Target, a Holliday junction resolvase from Caudoviricetes (possibly one domain of it): MFLICLDPSLNSYGYAIFDIRNKPKLLNYGHINNNHFETKDEGKKLIHLEMFLSTLRQNYFPHKVVKEEWVNQAGLSGYKLALVHGITNKVFAFSEVEELNNKSFKKDFTGNGSASKEDVENEVKKYSKRIWHKNKELNFLTDDASDSVGIGIHWLVQNEYLPKL

Starting design, a 65-residue minibinder: INVISLANPRNDRFAVNLIIALGRFHGLTIEIREGESPEEFLKRASKIIKKKDPKEEIGIEIVKD

The predicted pose of the binder on its target:
Amino acid sequence: MFLICLDPSLNSYGYAIFDIRNKPKLLNYGHINNNHFETKDEGKKLIHLEMFLSTLRQNYFPHKVVKEEWVNQAGLSGYKLALVHGITNKVFAFSEVEELNNKSFKKDFTGNGSASKEDVENEVKKYSKRIWHKNKELNFLTDDASDSVGIGIHWLVQNEYLPKL
Amino acid sequence: INVISLANPRNDRFAVNLIIALGRFHGLTIEIREGESPEEFLKRASKIIKKKDPKEEIGIEIVKD
């Protein structure tokens, strides 16, 4: 079984993939960057994300999905976030999906409900030897994937695949 | 440019399958060759896409670990 971890975003959609059949191992992580499309090209961003998510679903089976919970926001940002979560829910409509509240995740994972992306990244790096590489820390070119890996580690700790810390 | 950032994609069929799907959607048929590794495919596909994607709507970036 695979664990697909998602941090939905229109312009920088984070993901991480764990193999959890035995001792959990991080297989792949990254993000999809849509910043080169203009704001008016939302349809191109959305179809690109849908193809990405559909390819994830097809390549990692059987799987469970864990993702950041959508929380209603006012204005244009809330609208764009709703579109991204709508496509995510559509693609994984037949999958087992668990949502994590952002504040609860940050509080439980880092000890701070208002943790920065750097705080989450630092916590994630503590697990490098257990899930990634004996001699190398996880490397994030940007912080766009660190939350997705953090969501996965948090879920693994809650479900007793990993010890805390 | 649309940049796909993938950590450690060398042995991962996900990156190959994503590029085939994106290429096909944009009217490009790019197929993996017999005996070609995922890494070799991604390098070759990147060159083809750069040449044929005048609006830079498809981009490939392999993030080294």
């Amino acid at each position: 079984m695979f664990l697909i971890c998602l941090d939905p975003s229109l312009n920088s959609y984070g993901y991480a993939i764990f193999d959890i059949r035995n001792k959990p191992k991080l297989l792949n992580y990254g993000h999809i960057n849509n910043n080169h499309f203009e704001t008016k090209d939302e349809g191109k961003k959305l179809i690109h994300l849908e193809m990405f998510l559909s390819t994830l679903r097809q390549n990692y089976f059987p799987h469970k999905v864990v993702k950041e919970e959508w929380v209603n926001q006012a204005g244009l940002s809330g609208y764009k976030l709703a579109l991204v979560h709508g496509i995510t829910n559509k693609v994984f409509a037949f999958s087992e999906v668990e949502e994590l509240n952002n504040k609860s995740f940050k509080k439980d994972f880092t000890g701070n409900g208002s943790a920065s992306k750097e705080d989450v990244e630092n916590e994630v790096k503590k697990y490098s030897k257990r899930i990634w590489h004996k001699n190398k820390e996880l490397n994030f070119l940007t912080d766009d994937a660190s939350d997705s890996v953090g969501i996965g580690i948090h879920w693994l700790v809650q479900n007793e695949y990993l010890p805390k810390l | 440019i649309n940049v796909i950032s993938l950590a450690n994609p060398r042995n991962d069929r996900f990156a190959v399958n994503l590029i085939i799907a994106l290429g096909r959607f944009h009217g490009l048929t790019i197929e993996i060759r017999e005996g070609e590794s995922p890494e070799e495919f991604l390098k070759r596909a990147s060159k083809i896409i750069k040449k044929k994607d005048p609006k830079e709507e498809i981009g490939i970036e392999i993030v080294k670990d």

The site combines an exposed target strand, around Tyr29 to Asn33, with a helical face running from Lys44 to Asn59. The binder's first strand pairs with that strand, while its Phe14, Leu18, Leu22 and Phe25 lie against the helix. All structures and binding effects here are computed, not measured. Each mutant is compared with its parent, the best design up to that point.

Q: What does V3N+S5F+E56Y do?

A: The modelled interface improves greatly. Binder Asn3 keeps its backbone pairing with target Asn33 and adds a hydrogen bond to His36. Phe5 retains serine's backbone bond to target His31 while covering Gly30, His31 and Leu141. Tyr56, unlike the unengaged glutamate, rests against target His36 and His48 and hydrogen-bonds to the latter. The added aromatic surface probably helps, though no swap is tested alone. This mutant becomes the parent.

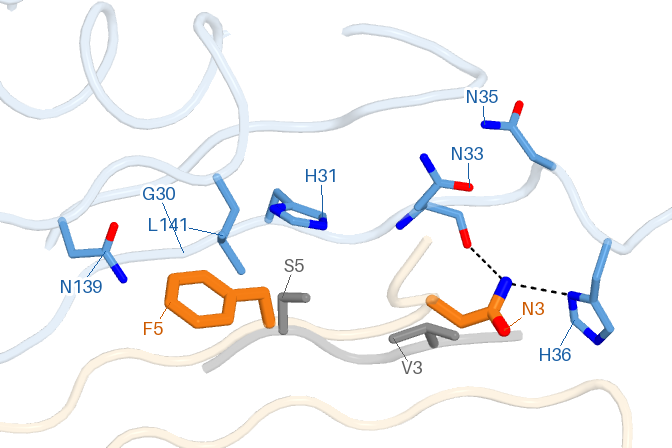
S5F and V3N near target His31, Asn33, His36 and Leu141, with old side chains gray, new ones orange and the target blue. Each close-up shows one of several predicted models, with close polar atoms joined by dashes; some don't hold up in repeat predictions, and the text doesn't count them.

Q: How does F5P+L6W+A7V fare?

A: The predicted effect is negative. The binder moves, losing the backbone bonds from its positions 5 and 7 to target His31 and Tyr29, and no new residue finds a lasting contact. Proline lacks an amide hydrogen, which plausibly disrupts strand pairing.

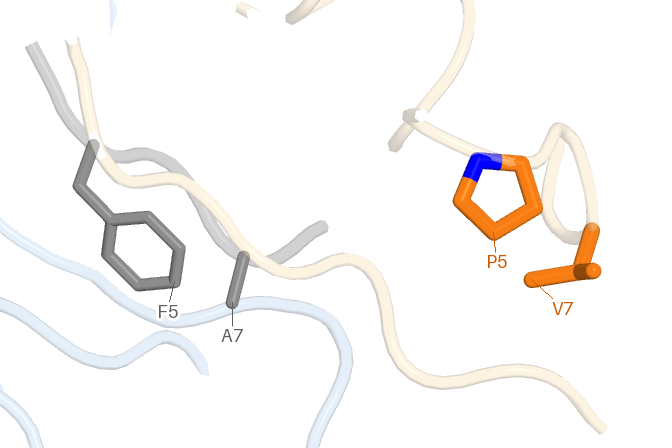
F5P and A7V, with the old binder overlaid on the new pose and no target residues drawn.

Q: What follows from I1V+F5L+P9E+F25M?

A: The mutant comes out far behind in the prediction. Binder Phe25 lay against target Phe37, Ile47 and His48, whereas methionine reaches only His48. The binder repositions, and Val1, Leu5 and Glu9 hold no stable contact. Losing both aromatic rings may be the cost.

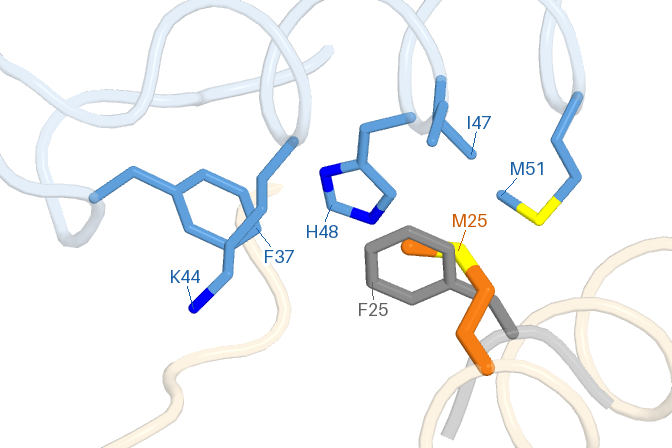
F25M beside target Phe37, Ile47, His48 and Met51.

Q: What about F14L+E61V+K64R+D65W?

A: It is predicted to diminish binding. Binder Leu14 keeps target Leu56, Asn59 and Tyr60 but loses Phe52 and Thr55, suggesting that it underfills the patch. Trp65 gains target Trp132, His133 and Lys136, apparently without compensating. Positions 61 and 64 remain peripheral.

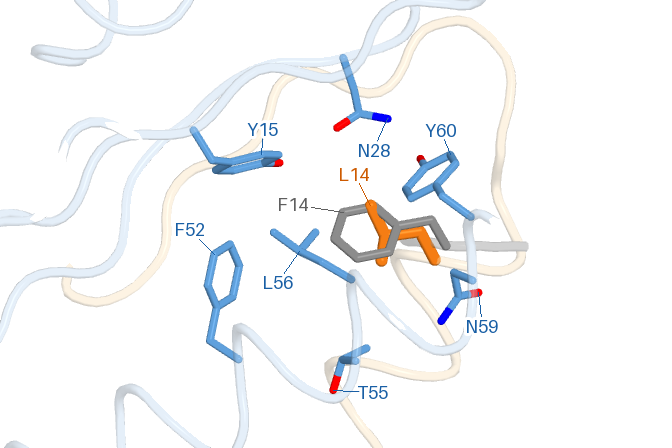
F14L among target Phe52, Thr55, Leu56, Asn59 and Tyr60.

Q: How does N8T+P9I+R24K+V63I compare?

A: It comes out ahead in the prediction. Binder Thr8, replacing a marginal asparagine, pairs with target Tyr29 and touches Trp132, while Ile9 settles against Asn28. The pairing slides by one residue, so binder Ile4 and Leu6 now bond to target Asn33 and His31, and Phe5 faces Ile32 and Phe52. Threonine and isoleucine both suit strands, which may favor this arrangement. Ile63 keeps target His133 and Lys136 but loses Trp132, and position 24 stays off the interface. These swaps carry forward into the new parent.

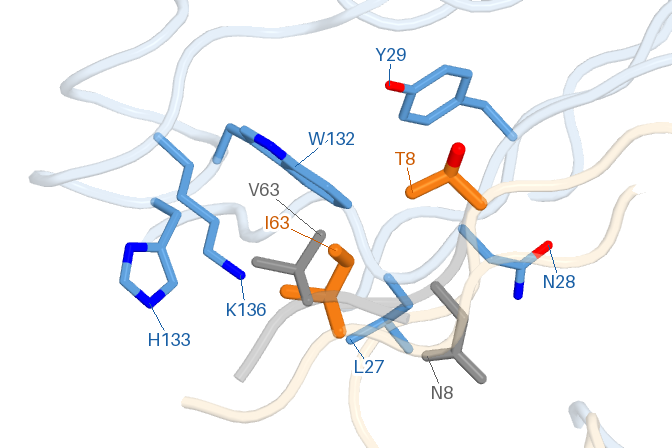
N8T and V63I near target Tyr29, Trp132, His133 and Lys136.

Q: What happens with I4N+I9F+Y56H?

A: The modelled interface deteriorates sharply. No reliable placement emerges, so the new contacts are unknown. In the parent, Ile4 meets target His36, Ile9 meets Asn28 and Tyr56 hydrogen-bonds to His48. Any of these changes could be responsible.

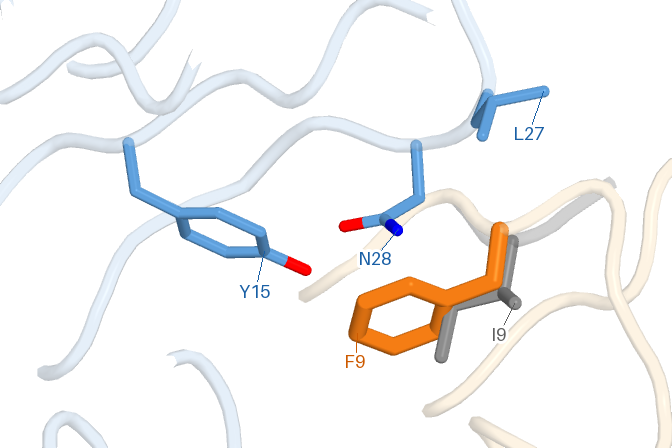
I9F overlaid on the parent's pose, near target Tyr15, Leu27 and Asn28.

Q: Where does T8M+F25S+Y56L+K64L land?

A: Far behind the parent in the prediction. Binder Met8 loses threonine's pairing with target Tyr29. Ser25 only grazes the patch of Phe37, Ile47, His48 and Met51 that phenylalanine covered, and Leu56 cannot make tyrosine's hydrogen bond to His48. Position 64 stays marginal. Several anchors thus disappear together.

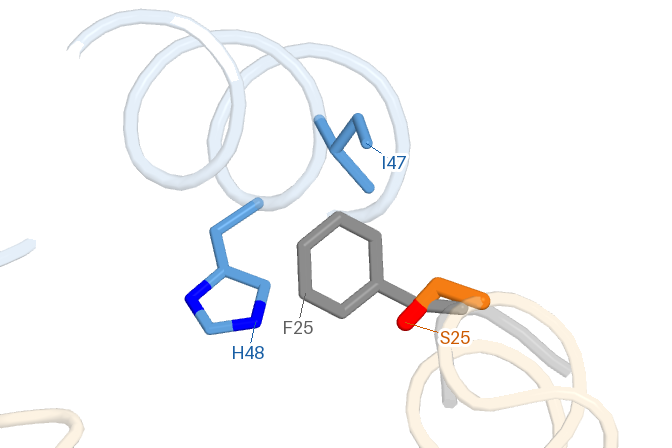
F25S near target Ile47 and His48, with the old binder overlaid on the new pose.

Q: What is the effect of I9L+F14R+I63A?

A: The predicted effect is strongly negative. Binder Arg14 hydrogen-bonds to target Asn59 but gives up Thr55 and Leu56, a surface likely better suited to an uncharged ring. The strand slips back to its earlier pairing. Leu9 now bonds to target Leu27 and Ala63 touches Trp132 and His133, but these new contacts do not rescue the mutant.

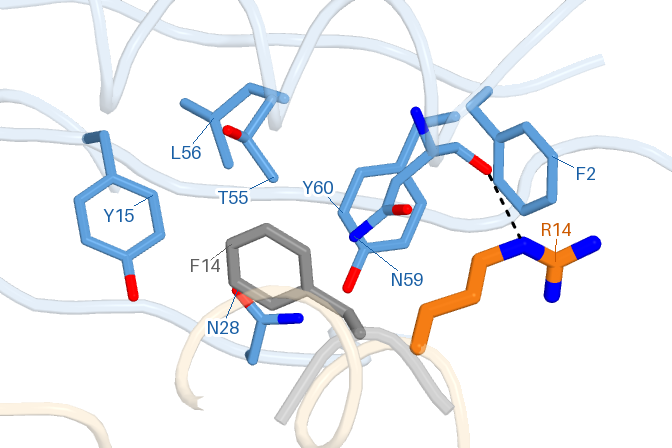
F14R near target Thr55, Leu56, Asn59 and Tyr60.

Q: How does L6I+F14R+A21L+F25V do?

A: It is predicted to diminish binding greatly, and its position on the target is uncertain. Both of the binder's helix phenylalanines are gone. Leucine might also crowd target Met51, which Ala21 already touches, and the parent's Leu6 contacts with His31 and Leu141 may be disturbed.

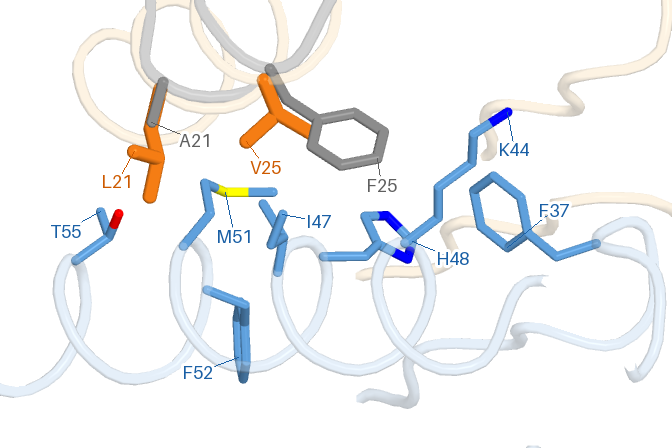
F25V and A21L overlaid on the parent's pose, near target Phe37, Ile47, His48 and Met51.

Q: And D12N+L22V+D65Y?

A: The modelled interface deteriorates severely, with no trustworthy arrangement. Tyrosine cannot keep the salt bridge from binder Asp65 to target Lys25, and valine may fall short of Met51, which Leu22 reached. The parent's Asp12 has no lasting target contact, so contacts cannot explain its part.

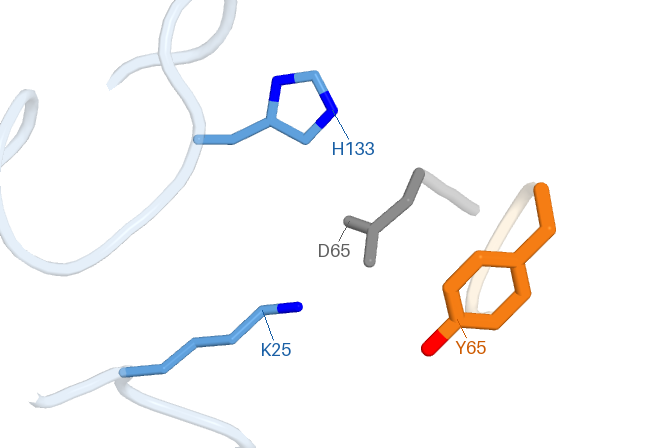
D65Y overlaid on the parent's pose, beside target Lys25 and His133.

Q: What comes of N3D+I4T+N17Y+A21T?

A: The prediction puts it far behind, without a dependable binding position. Binder Asn3 was marginal, but Asn17 hydrogen-bonded to target Asn59, where tyrosine may be too bulky. The threonines bring polar groups to spots where nonpolar side chains met target His36 and Met51.

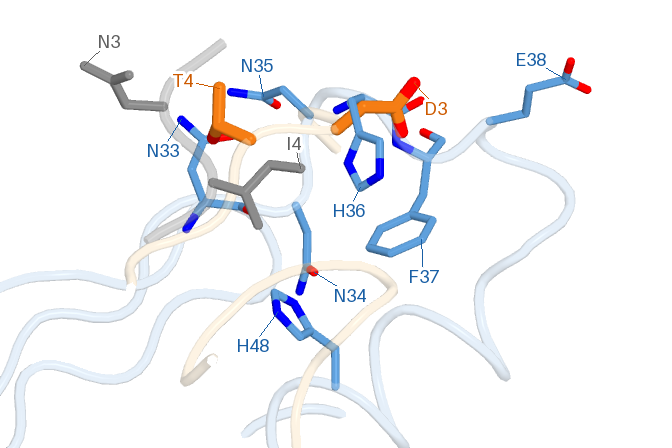
I4T and N3D overlaid on the parent's pose, near target Asn33, His36 and Phe37.

Q: What does N3I+R10M+F14Q change?

A: The predicted effect is large and negative, and the docking is unresolved. Despite the like charge of target Lys25, the parent's Arg10 lies along Leu27 and Trp132 and hydrogen-bonds to the backbones of Leu26 and Trp132. Methionine cannot donate those bonds, and Gln14 removes a ring from the helical face.

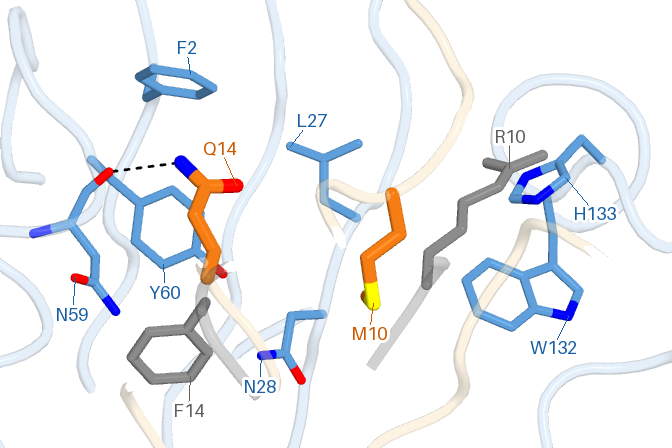
F14Q and R10M near target Leu27, Asn59, Tyr60 and Trp132.

Q: How does F14E+F25Y+Y56F turn out?

A: It is predicted to diminish binding sharply, leaving no credible placement. Binder Glu14 would put a charge by target Leu56, and Phe56 lacks the hydroxyl for bonding to His48. With those changes present, the conservative F25Y cannot be judged.

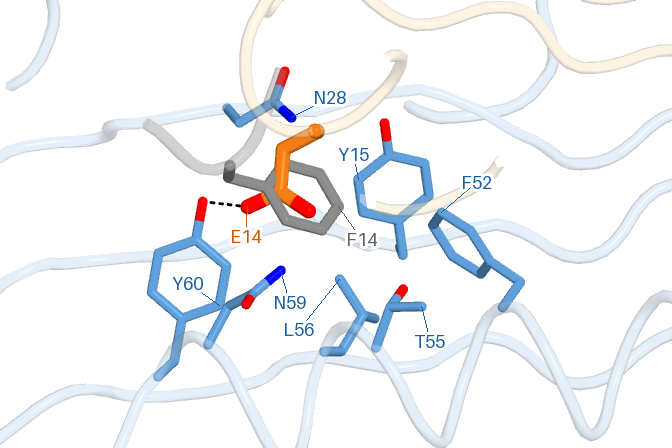
F14E near target Phe52, Thr55, Leu56 and Tyr60.

Q: What results from L6E+A7W+R10S?

A: The modelled interface deteriorates greatly as the binder relocates. Binder Glu6 leaves target His31 and Leu141 for a salt bridge with Arg21, Trp7 trades Tyr15 for Leu27, and Ser10 loses arginine's hydrogen bonds. The new contacts seem a poor substitute for the parent's strand pairing.

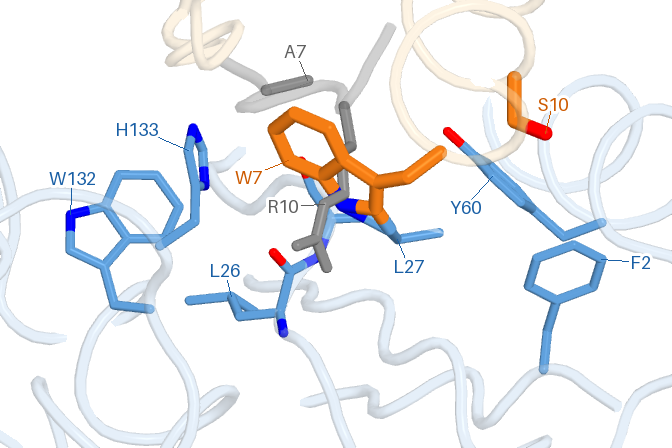
R10S and A7W near target Leu26, Leu27 and Trp132, with the old binder overlaid on the new pose.

Q: What about F5E+I9T+F14V+L18N?

A: This mutant falls far behind in the prediction and cannot be placed reliably. The parent's Phe5 and Leu18 both touch target Phe52, so charged and polar replacements probably weaken a shared hydrophobic cluster. Val14 also offers less surface than phenylalanine, and Thr9 alters the contact with target Asn28.

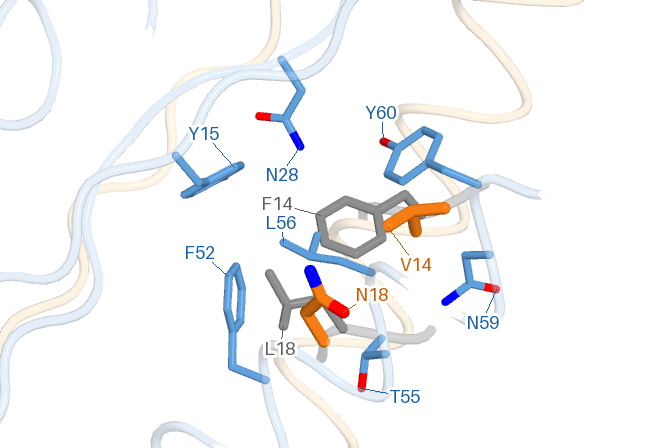
F14V and L18N overlaid on the parent's pose, near target Phe52, Thr55 and Leu56.

Q: How does I4V+F5S+R10D fare?

A: The predicted effect is negative. Binder Val4 and Ser5 disengage, giving up target Asn33, His36, Ile32 and Phe52. Asp10 leaves Leu27 and Trp132 to meet Phe2 and form a salt bridge with Arg21. The displaced binder also loses its pairing with target Tyr29 and His31, which probably outweighs that bridge.

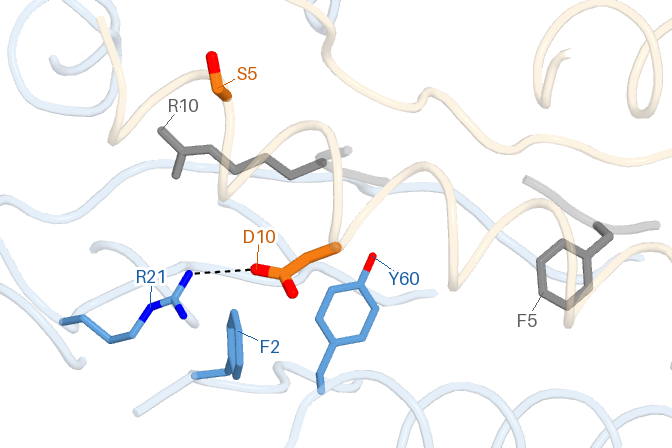
R10D and F5S with target Phe2, Arg21 and Tyr60, and the old binder overlaid on the new pose.

The best design overall, far ahead of the start in predicted binding and with a confidently modelled interface, combines V3N+S5F+E56Y with N8T+P9I+R24K+V63I: INNIFLATIRNDRFAVNLIIALGKFHGLTIEIREGESPEEFLKRASKIIKKKDPKYEIGIEIIKD

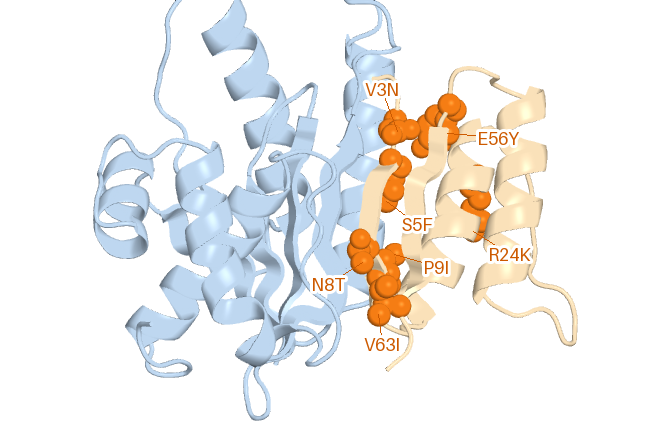
The final complex, with the target pale blue, the binder pale orange and side chains that differ from the start as orange spheres.

The predictions favor a continuous strand in which binder Ile4, Leu6, Thr8 and Arg10 pair with target Asn33, His31, Tyr29 and Leu27, with Arg10 adding a long hydrogen-bond donor. They also favor hydrophobic cover for the target helix: binder Phe5 and Leu18 at Phe52, Phe14 by Leu56 and Tyr60, Ala21 and Leu22 at Met51, and Phe25 by Phe37 and Ile47. Around the edges, binder Tyr56 and Asn17 supply hydrogen bonds to target His48 and Asn59, and Asp65 offers a negative charge to Lys25.

The changes to avoid appear to be proline within the paired stretch, smaller or polar replacements for the phenylalanines, and loss of Arg10 or the Tyr56 hydroxyl. Because every mutant combines several swaps, these preferences remain inferences.